Client: How does a nanobody grip a site where greasy strand residues lie beside a cluster of positive charges? The target is an archaeal thioredoxin family protein.

Target: MPHVIEVFTAGCPLCRSTLGMVEIGKCASCLLIERDLAKPDVRVHRLARKYGIRAAPTIVVDGKIKVEGKPDFLWMCGDDFYARLEREFPLHPSRKALDQPESDLEL

Starting nanobody: QVQLQESGGGLVQAGGSLRLSCAASGSDVSDAIMGWYRQAPGKQREFVAISVEEATNSAGSVKGRFTISRDNAKNTVYLQMNSLEPEDTAVYYCNVDLDDVDYWGQGTQVTVSA

Consultant: It has to cover the nonpolar surface without burying unpaired charges. The target offers V4, L31 and I33 on its strands, R35, R43, R46 and K50 nearby, and loops with exposed backbone. Numbering runs sequentially along each chain, with no antibody scheme. Every structure and outcome here is computed, and none comes from an assay.

Client: What does N57D in CDR2 do?

Consultant: It is predicted to diminish binding sharply. The binder's N57 hydrogen-bonds to the backbone of target A28, S29 and C30, whereas the mutant has no reliable pose. Aspartate's side chain cannot donate a hydrogen bond, which may be what this loop needs.

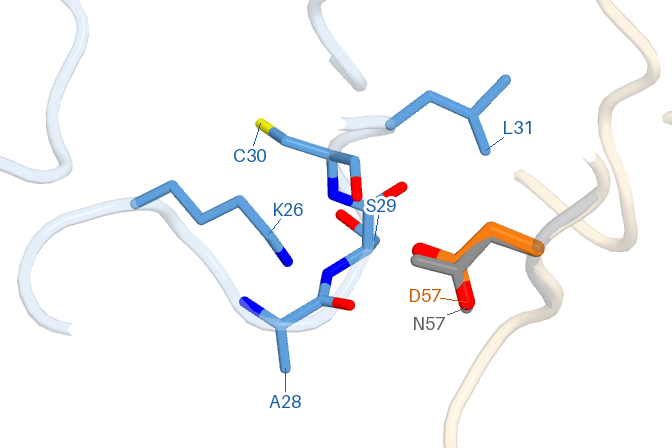
N57D overlaid on the starting pose near target A28, S29 and C30, with the old side chain gray, the new one orange and target residues blue. Each close-up shows one of several predicted models, with close polar atoms joined by dashes; some don't hold up in repeat predictions, and the text doesn't count them.

Client: And E53I, in the same CDR?

Consultant: That mutant underperforms badly in silico. The binder's E53 forms salt bridges with target R35 and R43 and lies against R43. Isoleucine cannot pair with either charge, and no convincing complex emerges.

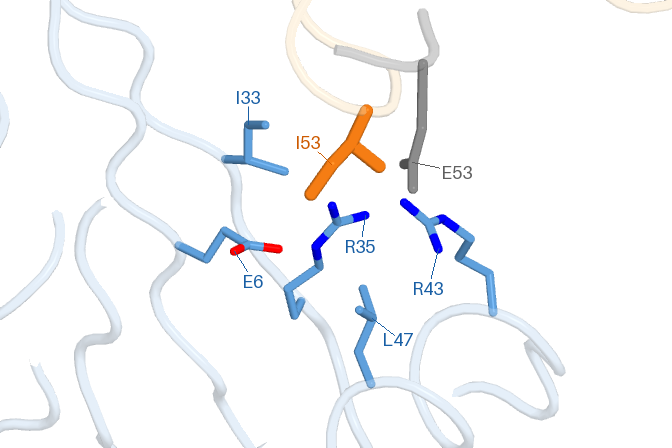
E53I overlaid on the starting pose near target R35 and R43.

Client: How does N57I fare?

Consultant: A large predicted loss of binding follows, with the pose uncertain. Isoleucine has no polar group to offer the target backbone. Taken with aspartate, this suggests the neutral amide matters.

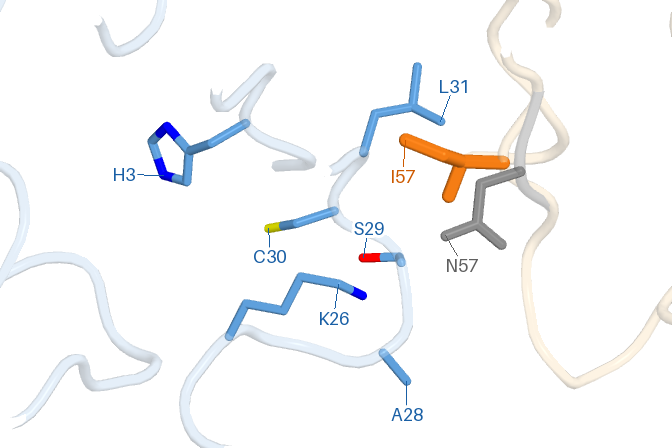
N57I overlaid on the starting pose near target A28, S29 and C30.

Client: What about D100N in CDR3?

Consultant: It is predicted to boost binding, so this mutant becomes the incumbent. The binder's D100 only grazes target D62, while asparagine hydrogen-bonds to the backbone of target G63. The binder's D99 also gains a salt bridge with target K50. Removing a negative charge beside an acidic residue plausibly helps.

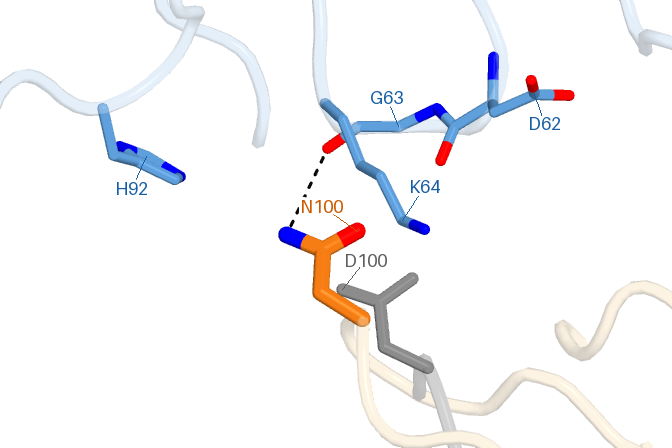
D100N beside target D62, G63 and K64.

Client: Suppose we add D99T.

Consultant: The mutant underperforms the incumbent in silico. Threonine gives up the salt bridge to target K50 and finds no lasting contact in return, which probably explains the drop.

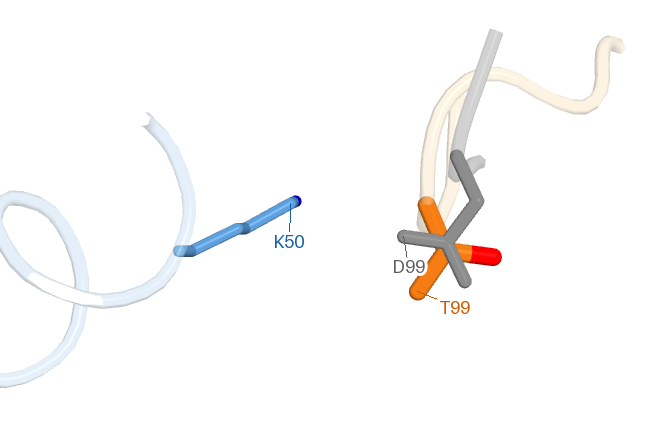
D99T beside target K50.

Client: And D97Y, also in CDR3?

Consultant: This one outperforms in silico and is carried forward with D100N. Aspartate scarcely reaches target D62 and K64, but tyrosine rests against D62 and hydrogen-bonds to its backbone. That contact, perhaps with less charge repulsion, seems to outweigh the loss of the bond between binder N100 and target G63.

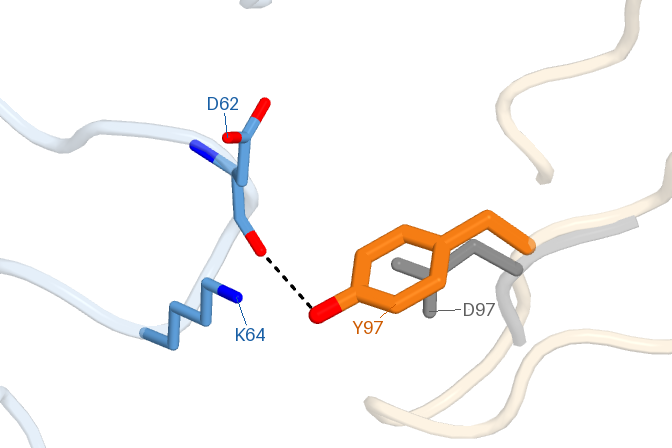
D97Y beside target D62 and K64.

Client: What happens with Y97F?

Consultant: Predicted binding falls steeply, and the pose becomes unreliable. Phenylalanine keeps the ring and lacks only the hydroxyl, so that group likely supplies the bond to target D62's backbone.

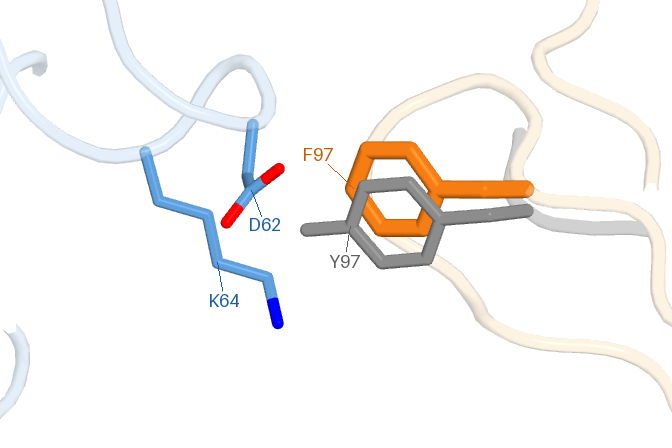
Y97F beside target D62 and K64.

Client: How about N100H?

Consultant: It is predicted to diminish binding. The incumbent's N100 only brushes target D62, G63 and K64, while histidine bonds to the G63 backbone and leans on target K64 and H92. The added contacts do not explain the decline.

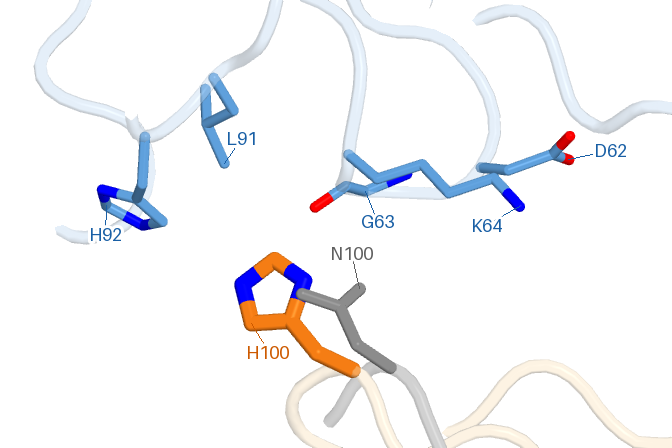
N100H beside target G63, K64 and H92.

Client: What does D31Y do in CDR1?

Consultant: It underperforms by a wide margin in silico. The incumbent's D31 forms a salt bridge with target R46, and with tyrosine there the complex has no dependable arrangement. Lost charge or added bulk could be responsible.

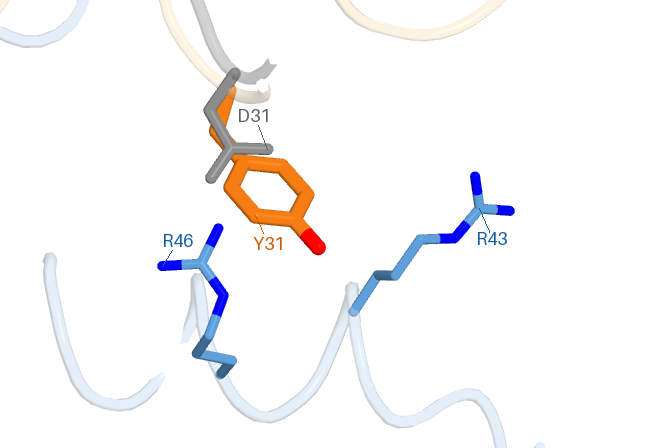
D31Y beside target R43 and R46.

Client: And E53W?

Consultant: The change is predicted to diminish binding severely, leaving no trustworthy pose. Tryptophan can stack against arginine in principle, but here it apparently cannot replace the salt bridges to target R35 and R43.

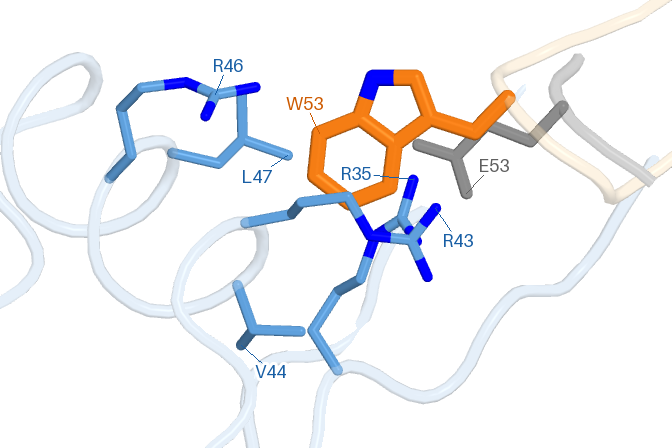
E53W beside target R35, R43 and R46.

Client: What about E53T?

Consultant: It too falls far behind in silico, with an unsettled pose. Aliphatic, aromatic and small polar replacements all sacrifice the pairing with target R35 and R43, which points to a need for glutamate's charge and perhaps its reach.

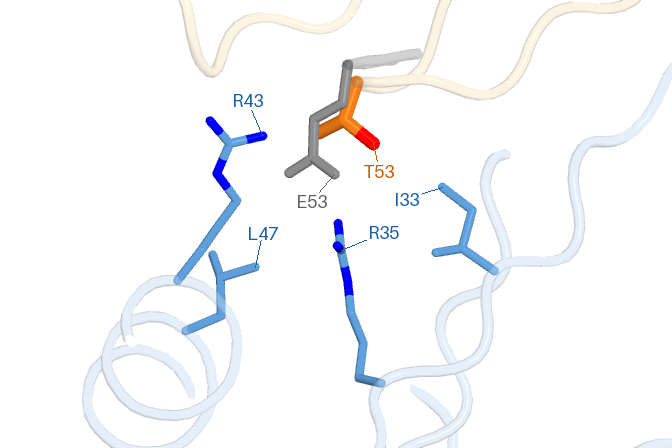
E53T overlaid on the incumbent's pose near target R35 and R43.

Client: How does D31I compare?

Consultant: It underperforms heavily in silico. Isoleucine loses the bridge to target R46 and holds no contact of its own, while binder Y97 stops packing against target D62. Given the tyrosine result, this position seems to prefer a small acid to a larger neutral side chain.

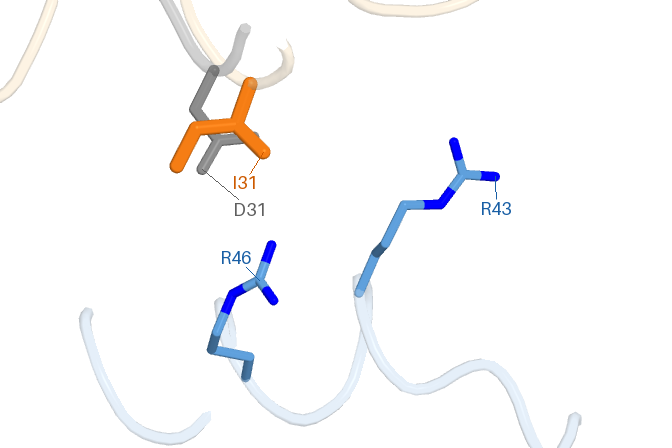
D31I beside target R43 and R46.

Client: And Y97R?

Consultant: That is predicted to diminish binding. Arginine trades tyrosine's packing and backbone bond for a salt bridge with target D62, and binder N100 settles against target K64. Charge pairing appears to compensate only in part.

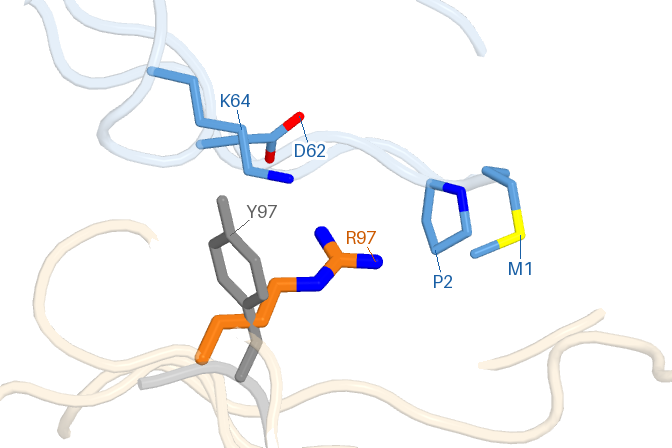
Y97R beside target D62 and K64.

Client: What does T56R do in CDR2?

Consultant: The mutant greatly underperforms in silico and yields no credible pose. The binder's T56 hardly meets target L31, so lost contacts explain little. A long cation may be unwelcome near this arginine-rich site, or may disturb the CDR.

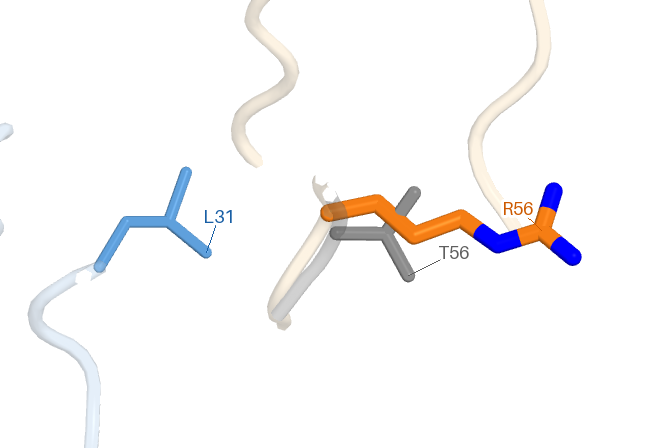
T56R beside target L31.

Client: How about V52Y in that CDR?

Consultant: It is predicted to boost binding and joins D97Y and D100N in the incumbent. Valine touches target V4, L31 and I33, and tyrosine keeps V4 and I33. Elsewhere, binder D31 loses its bridge to target R46, and binder N57 loses contact with target L31. The ring may cover the nonpolar patch better, though the contacts alone do not account for the gain.

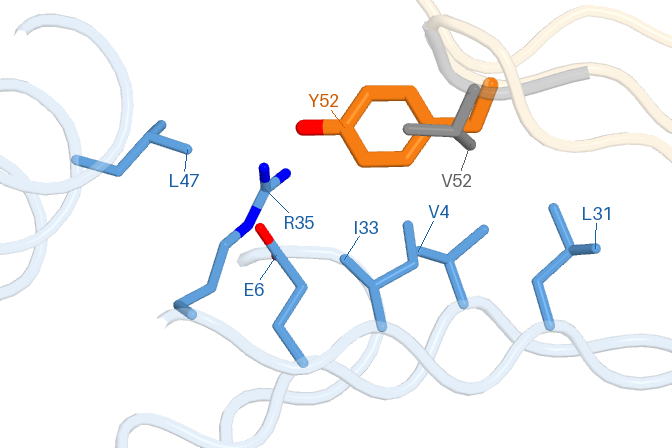
V52Y beside target V4, L31 and I33.

Client: And E54I?

Consultant: A large drop in binding is predicted. The incumbent's E54 forms a salt bridge with target R43, whereas isoleucine makes no persistent contact. That arginine seems to favor a second acidic partner.

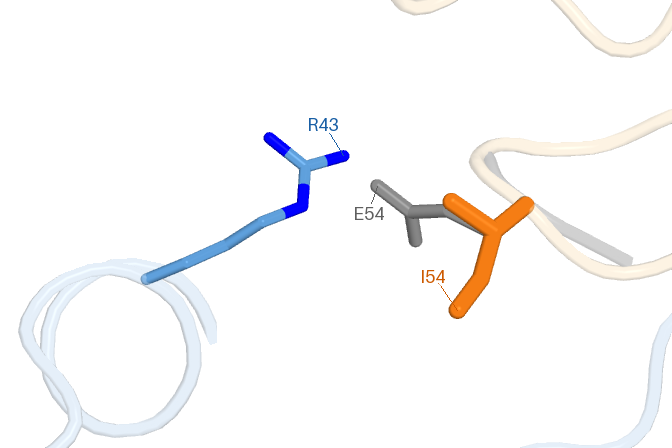
E54I beside target R43.

Client: What happens with Y52P?

Consultant: It underperforms drastically in silico, without a well-defined pose. Proline removes the ring lying on target V4 and I33 and constrains the binder's backbone, either of which could unseat CDR2.

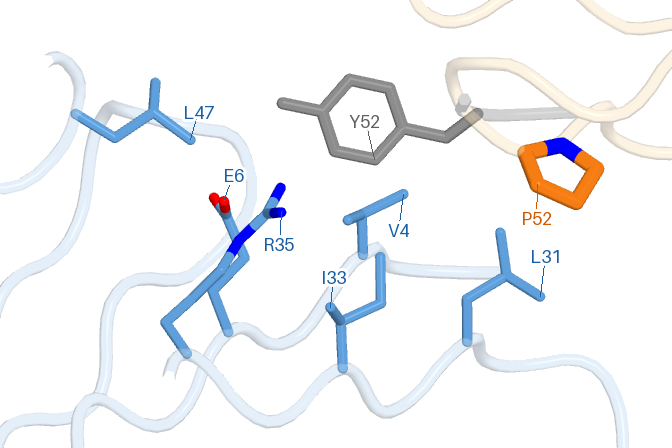
Y52P overlaid on the incumbent's pose near target V4, L31 and I33.

Client: And Y97I?

Consultant: This change is predicted to diminish binding greatly. Isoleucine loses tyrosine's hold on target D62 and gains no stable contact. Binder D31, D99 and N100 recover their bonds to target R46, K50 and G63, respectively, yet that is not enough. As with phenylalanine, a purely nonpolar side chain seems unsuited here.

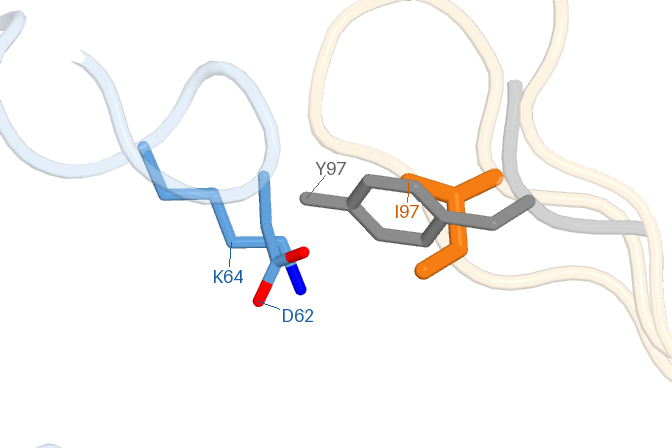
Y97I beside target D62 and K64.

Client: Which design comes out best overall?

Consultant: The one carrying V52Y, D97Y and D100N. It far outperforms the start in silico, and its interface is predicted with confidence.

Final nanobody: QVQLQESGGGLVQAGGSLRLSCAASGSDVSDAIMGWYRQAPGKQREFVAISYEEATNSAGSVKGRFTISRDNAKNTVYLQMNSLEPEDTAVYYCNVYLDNVDYWGQGTQVTVSA

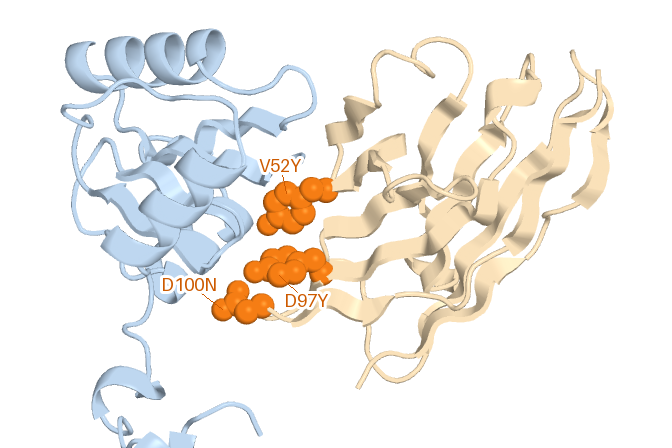
The whole final complex, with the target pale blue, the binder pale orange and the side chains that differ from the start as orange spheres.

Client: So what does this target want from a binder?

Consultant: The predictions favor a CDR2 that matches several kinds of chemistry. Binder Y52 covers target V4 and I33, the acids E53 and E54 meet target R43, with E53 also reaching R35, and the amide of N57 suits the backbone of target A28 to C30. In CDR3, they favor tyrosine at 97, for packing and hydrogen bonding at target D62, and asparagine at 100 over aspartate or histidine. Binder I33, Y37, F47, I50 and A55 add packing around target M1, P2, V4, S29 and L31, though no mutant tests them.

The predictions also favor keeping binder D31 and D99, even though neither holds a salt bridge in the final model. They argue against neutral replacements for the acids facing the target's basic cluster, aspartate or isoleucine at 57, arginine at 56, proline at 52, and anything purely nonpolar at 97.